Side-chain variants of a minibinder against a Gimesia carboxypeptidase regulatory-like domain-containing protein

The site on this target, a carboxypeptidase regulatory-like domain-containing protein from Gimesia, mixes nonpolar side chains, charges of both signs and stretches of loop backbone. A binder covering such a surface has to fit its shape while compensating for the water it strips from polar groups. Every statement about binding here rests on computed structures and computed outcomes, with no experimental measurement behind it.

Target sequence, possibly a single domain of the protein: MNARFLILSFLILASGCSGSDLSYDKAAVHGTVTVNGEPLSSGKIRFIPLVDTVSKLTVADIVDGNYEFDAENGPGVGEHRVEIISIRKTGEKVQIPDEPEGTMREVTEQILPAIYNTSSRLTLEVKEGENEGNFDLKMKE

Starting minibinder of 82 residues: DYYSYYSYPYAYYMYFKNYLEAFEKAYDKAIAANDLEKLKRLAKFAAVFIDDIEEDGNPAYEYFKEMFRYYYDKIKKYLAQQ

Co-folded model of the target and the binder:
Amino acid sequence: MNARFLILSFLILASGCSGSDLSYDKAAVHGTVTVNGEPLSSGKIRFIPLVDTVSKLTVADIVDGNYEFDAENGPGVGEHRVEIISIRKTGEKVQIPDEPEGTMREVTEQILPAIYNTSSRLTLEVKEGENEGNFDLKMKE
Amino acid sequence: DYYSYYSYPYAYYMYFKNYLEAFEKAYDKAIAANDLEKLKRLAKFAAVFIDDIEEDGNPAYEYFKEMFRYYYDKIKKYLAQQ
């Protein structure tokens, strides 16, 4: 075994995890997000693996009610909890008194109820190949 | 105003705490049943979780990284004895 090989082996052992334990099957996912039947104009959708699903947390942008993950960057095969987030400017501005010009900053808010993000129980079982996940969120008008 | 702004560090901390608790429950069940395939998947889950949060680099996650590393090592040791 040459010195280059020994050095690489040392680095792997120092990580504490076997390299073969870091590989997992990924899949493509696409779908729609609507709010009361209307496309969500912008937001983020997050796939959070359940405890027996080998996957990193994955995030995609929602654009005009559509989102997608290709297979190379998609969630791992298995059950995921799904969080949907949309941050919006309220139209309100606040003055920042320490700024020389009296700078106004936009006030933002999460427009979706917590049951679709921090307290979400939305799920999708991700299977090998192509998956479709459509979410119609309800909120008071 | 029903705006619920995600309190970023606290919400993730509580989420990971519940996540660790679910993992520990799955681990206990797998050990009790001697379910070696489930234990292998739990070890992979822990390894991928550690790698994911190391890429993030947020020190608030250090406790959870340490706990999942503890379980990873514990599972690998158990599997080596089978």

Each candidate makes one or more swaps in the reference, meaning the best design so far, and is compared with it. The starting design is the first reference.

1. Y19M+R41L is likely a major setback. In the reference, binder Tyr19 on helix 1 lies against target Pro49 and hydrogen bonds to its backbone, while binder Arg41 on helix 2 bonds to the backbone of target Asp52. Both swaps replace a hydrogen-bonding side chain with a nonpolar one. The candidate cannot be placed reliably on the target, and neither swap can be blamed individually. The pair is dropped.

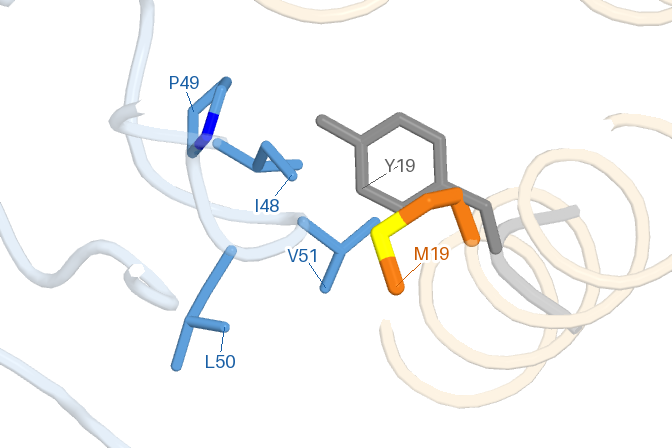
Y19M, with the variant laid onto the earlier pose, showing the old side chain in gray, the new one in orange and target Ile48, Pro49, Leu50 and Val51 in blue. Only one of the repeated predictions is pictured each time, with dashes for its possible hydrogen bonds; the description keeps to bonds found in a majority of the models.

2. Predicted affinity class for V48W: severely compromised. Binder Val48, on helix 2, nestles among target Leu22, Tyr24, Val54, Ser55 and Lys56. With tryptophan there, no dependable binding arrangement emerges. The indole ring is probably too large for a space enclosed by so many neighbors, and Val48 stays.

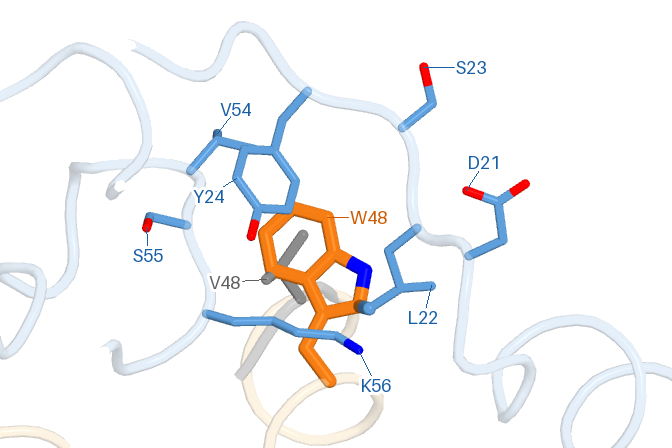
V48W among target Leu22, Tyr24, Val54, Ser55 and Lys56.

3. Following Y8E+Y19M, the complex with the target is predicted to be more stable. Both positions lie on helix 1. Binder position 8 has no persistent target contact before or after, while Met19 trades the tyrosine's interactions with target Pro49 for nonpolar contact with target Val51. The binder also shifts: its Tyr6 meets target Ile85, its Ala26 meets target Val51, and its Tyr15 leaves target Arg81 and gains target Leu57. This more hydrophobic seating may explain the gain, although neither swap is isolated. Because Y19M is acceptable here, R41L becomes the likelier source of trouble in candidate 1. This candidate becomes the reference.

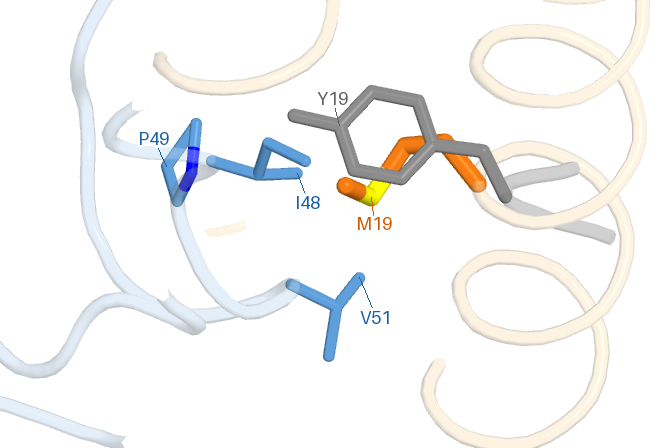
Y19M near target Ile48, Pro49 and Val51, with the old binder laid onto the new pose.

4. F23N is likely a setback. Binder Phe23, on helix 1, rests against target Val51, which the smaller, polar asparagine only grazes. Binder Ala22 picks up contact with that valine as Met19 loses it, and the hydrogen bond to the backbone of target Leu57 passes from binder Asp52 to Tyr15. These adjustments apparently do not replace the cover that an aromatic ring gives a nonpolar loop residue. Phe23 is retained.

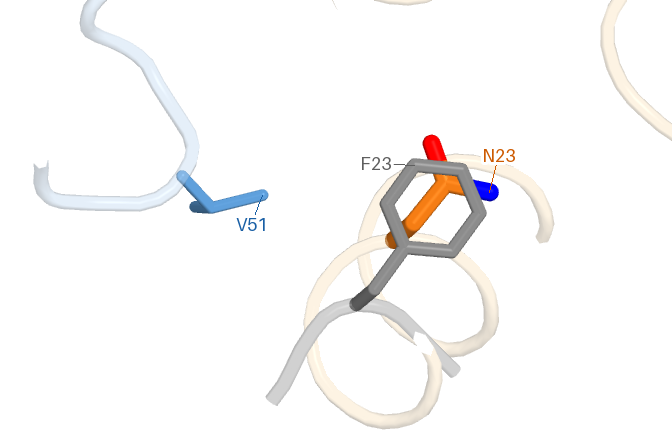
F23N beside target Val51.

5. Predicted affinity class for K38I+D51A: severely compromised. In the reference, both of these helix 2 residues form salt bridges, binder Lys38 with target Asp52 and binder Asp51 with target Lys56. Asp51 also touches target Leu22. The candidate has no trustworthy modelled position, plausibly because both charge pairs disappear at once, but their separate contributions are unresolved. The reference is unchanged.

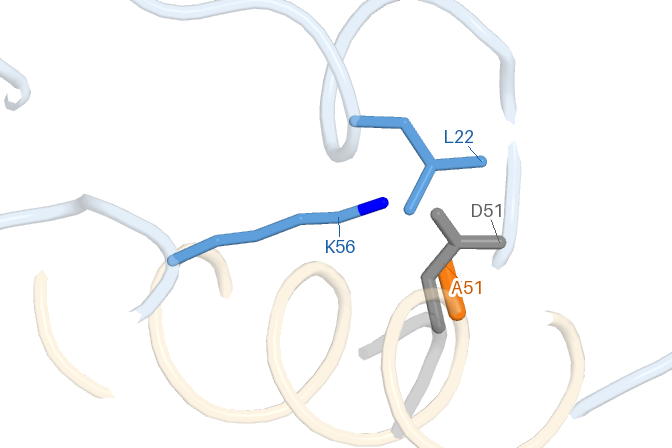
D51A near target Leu22 and Lys56, with the variant laid onto the earlier pose.

6. Following M19A, the modelled complex is about equally stable. Shortening binder Met19 to alanine removes its contact with target Val51, and binder Val48 also loses touch with target Leu22. The methionine therefore seems to contribute little, perhaps because binder Phe23 and Ala26 still cover the target valine. The gain in candidate 3 may owe more to removing Tyr19, or to Y8E, than to methionine itself. The reference keeps Met19.

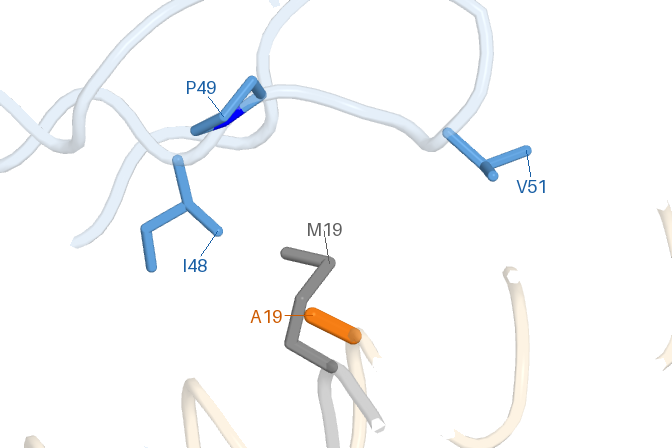
M19A alongside target Ile48, Pro49 and Val51.

7. A22R is likely a setback. Binder Ala22, on helix 1, only brushes target Val51, and arginine makes similarly faint contact with target Leu50 and Val51. The contacts do not explain the decline. One possibility is that a long, charged side chain is costly beside nonpolar residues that offer it no partner. Ala22 remains.

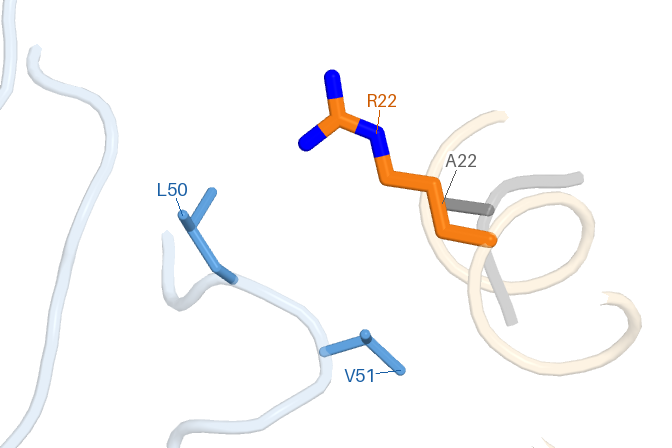
A22R next to target Leu50 and Val51.

8. Predicted affinity class for I50L: essentially unaltered. Binder Ile50, on helix 2, makes no lasting contact with the target, and leucine just reaches target Cys17. The swap preserves size and hydrophobicity at a peripheral position, which is consistent with a neutral result. It is not carried forward.

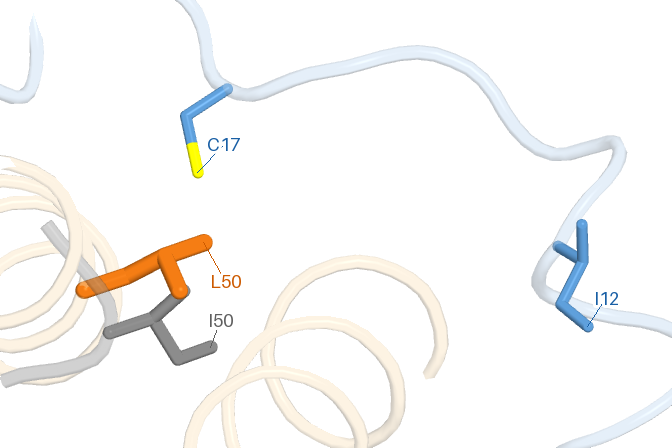
I50L with target Ile12 and Cys17.

9. Following A11D, the complex is expected to be about as stable as before. Binder Ala11, on helix 1, lies at the fringe of target Arg46, but the aspartate forms no persistent contact despite its complementary charge. Binder Tyr10 gains contact with target Arg46 and Leu57, while binder Tyr6 loses target Arg46 and Ile85, and binder Tyr12 loses target Leu57. These exchanges may roughly cancel, and they illustrate that placing opposite charges near each other does not ensure a salt bridge. The reference stands.

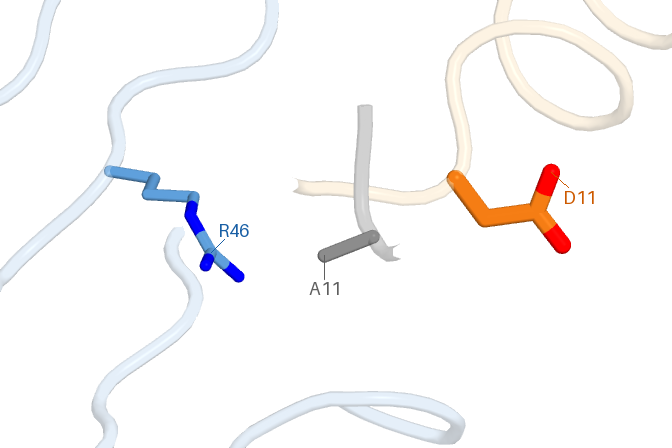
A11D near target Arg46.

10. Y72V is likely a step backward. Binder Tyr72, on helix 3, lies against target Cys17 and Asp21 and hydrogen bonds to the latter. Valine has neither the reach nor the hydroxyl, and it makes no sustained contact. Target Asp21 also loses its contacts with binder Lys44 and Ala47 and its salt bridge with binder Lys76, suggesting that the tyrosine holds this part of the interface together. Tyr72 is kept.

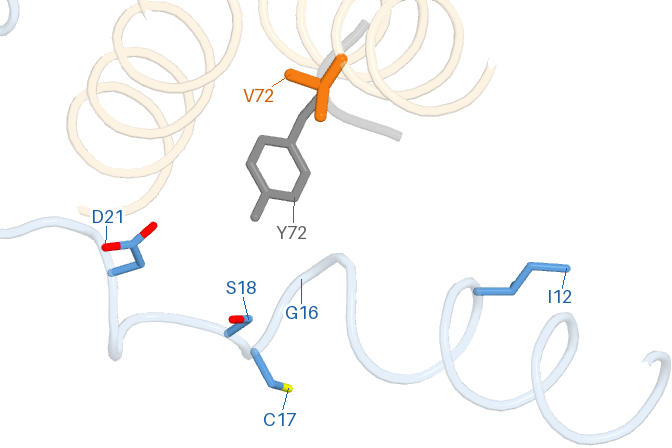
Y72V with target Gly16, Cys17, Ser18 and Asp21.

11. Predicted affinity class for D51I: compromised. Isoleucine preserves the contact of binder Asp51 with target Leu22 and adds target Leu11, but gives up the salt bridge to target Lys56. Nearby, binder Val48 loses target Leu22 and Val54, and binder Asp52 loses its bond to the backbone of target Leu57. The added nonpolar contact appears not to pay for the missing charge pair, a reading that also fits candidate 5. Asp51 stays.

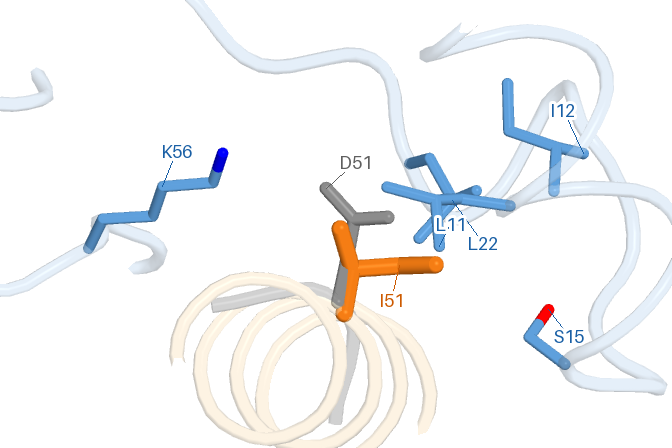
D51I with target Leu11, Ile12, Ser15, Leu22 and Lys56.

12. Following D52L, the complex is predicted to be far less stable. Binder Asp52, on helix 2, sits against target Lys56 and hydrogen bonds to the backbone of target Leu57. The leucine variant yields no reliable placement. Leucine's side chain cannot hydrogen bond, so it may shield a target backbone group from water without supplying a replacement partner. The swap is discarded.

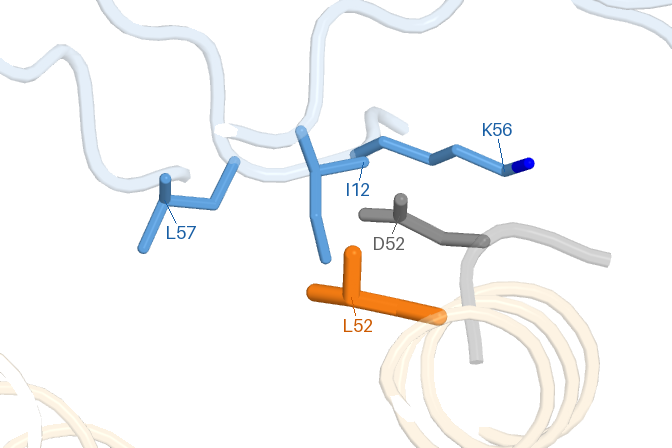
D52L near target Ile12, Lys56 and Leu57.

13. Y3R+K38T is likely a major setback. Binder Tyr3, in the N-terminal loop, only skims target Val107 and Thr108, whereas binder Lys38 forms the salt bridge with target Asp52. The modelled complex is too uncertain to assign new contacts. Both candidates that replace Lys38 fare very poorly, which points toward that bridge, but each carries a second swap and so leaves the cause open. Neither swap is adopted.

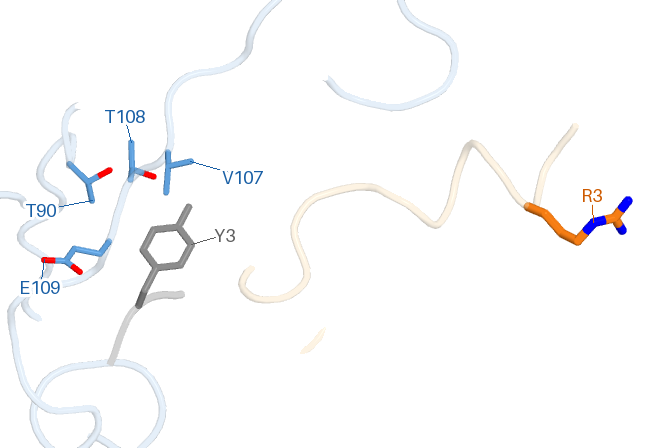
Y3R near target Thr90, Val107, Thr108 and Glu109, with the variant laid onto the earlier pose.

14. Predicted affinity class for D52Q: improved. Binder Gln52 keeps the aspartate's contact with target Lys56 and a hydrogen bond to the backbone of target Leu57, and now also rests against that leucine. Binder Met19 loses target Val51 and binder Val48 loses target Leu22. Taken with D52L, the result suggests that this position needs hydrogen bonding rather than negative charge, and that glutamine's extra methylene allows a closer fit. This candidate becomes the reference.

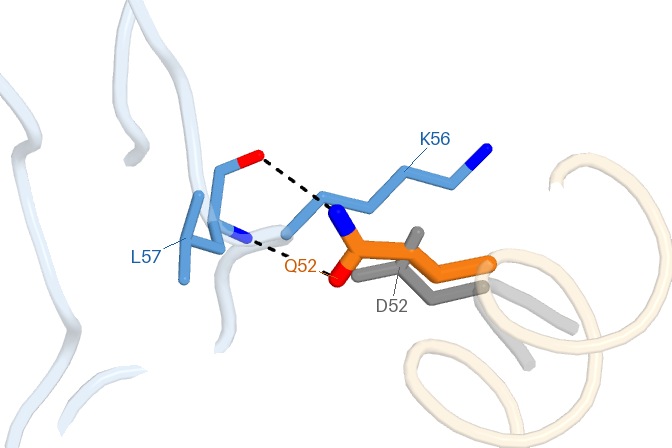
D52Q beside target Lys56 and Leu57.

15. Following F49Q, the complex is predicted to be far more stable. Binder Phe49, on helix 2, leans on target Pro49, whereas glutamine hydrogen bonds to the backbone of target Ser55. Binder Phe45 takes up contact with the proline, binder Met19 regains target Val51, and binder Lys38 settles against target Asp52. The likely benefit is that a target backbone group gains a polar partner while neighboring binder residues supply the nonpolar cover. The swap joins the reference.

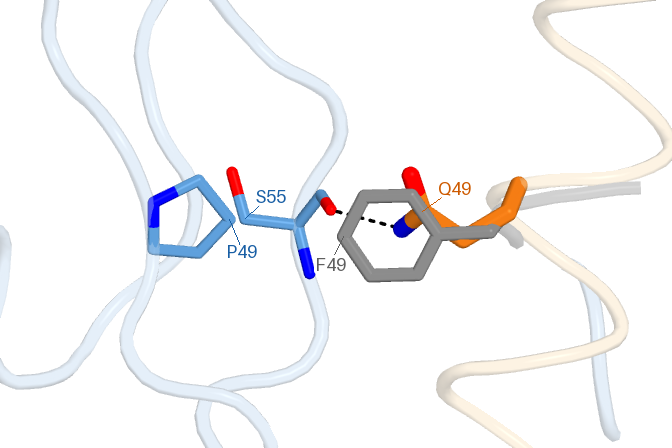
F49Q with target Pro49 and Ser55.

16. Y3M+V48T is likely a wash. Binder Tyr3 contacts target Val94 in the current reference, while methionine only grazes target Thr108 and Glu109. Binder Thr48 keeps the valine's contacts with target Tyr24, Ser55 and Lys56. Threonine and valine are nearly the same shape, so the contrast with V48W suggests that size matters more here than strict hydrophobicity, although the two swaps could offset each other. The reference is unchanged.

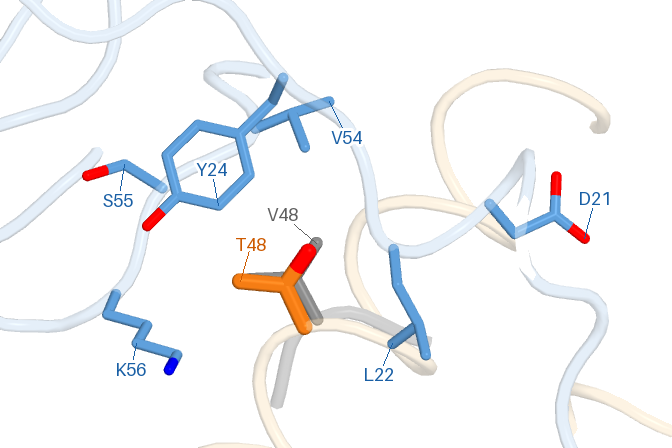
V48T among target Leu22, Tyr24, Val54, Ser55 and Lys56.

The best design overall is candidate 15, which carries Y8E+Y19M+F49Q+D52Q. It is predicted to bind far better than the starting design, and its interface is modelled with confidence. In this complex binder Glu8, which has no steady partner when first introduced, forms a salt bridge with target Lys44.

Final sequence: DYYSYYSEPYAYYMYFKNMLEAFEKAYDKAIAANDLEKLKRLAKFAAVQIDQIEEDGNPAYEYFKEMFRYYYDKIKKYLAQQ

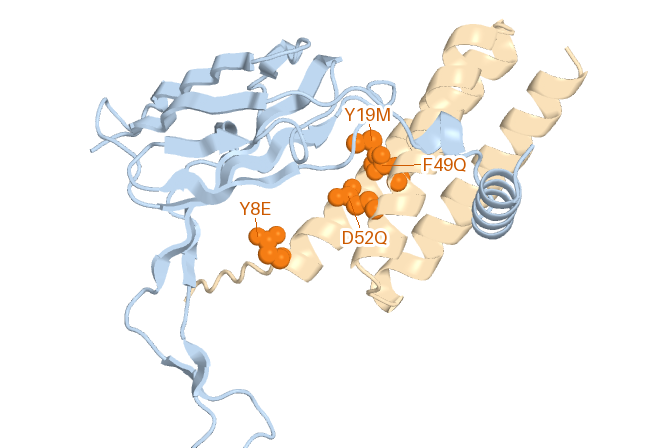
The whole final complex, with the target in pale blue, the binder in pale orange and the side chains changed by Y8E+Y19M+F49Q+D52Q as orange spheres.

The predictions favor a binder whose helix 2 offers polar partners to the target loop running from Asp52 to Leu57. Glutamines at binder positions 49 and 52 hydrogen bond to the backbone of target Ser55 and Leu57, and each improves predicted binding as a single swap. Beside them, position 48 suits a small branched residue such as valine or threonine, and position 51 suits an aspartate paired with target Lys56. Binder Lys38 and Arg41, which engage target Asp52, appear worth keeping, although the evidence comes only from paired swaps.

On either side of that helix, the predictions favor aromatic residues: binder Phe23 over target Val51, and binder Tyr72 against target Cys17 and Asp21. Binder positions 11, 19 and 50 are more forgiving. The changes to avoid are bulk at position 48, nonpolar replacements at 51 or 52, arginine at 22, and small side chains in place of the rings at 23 and 72.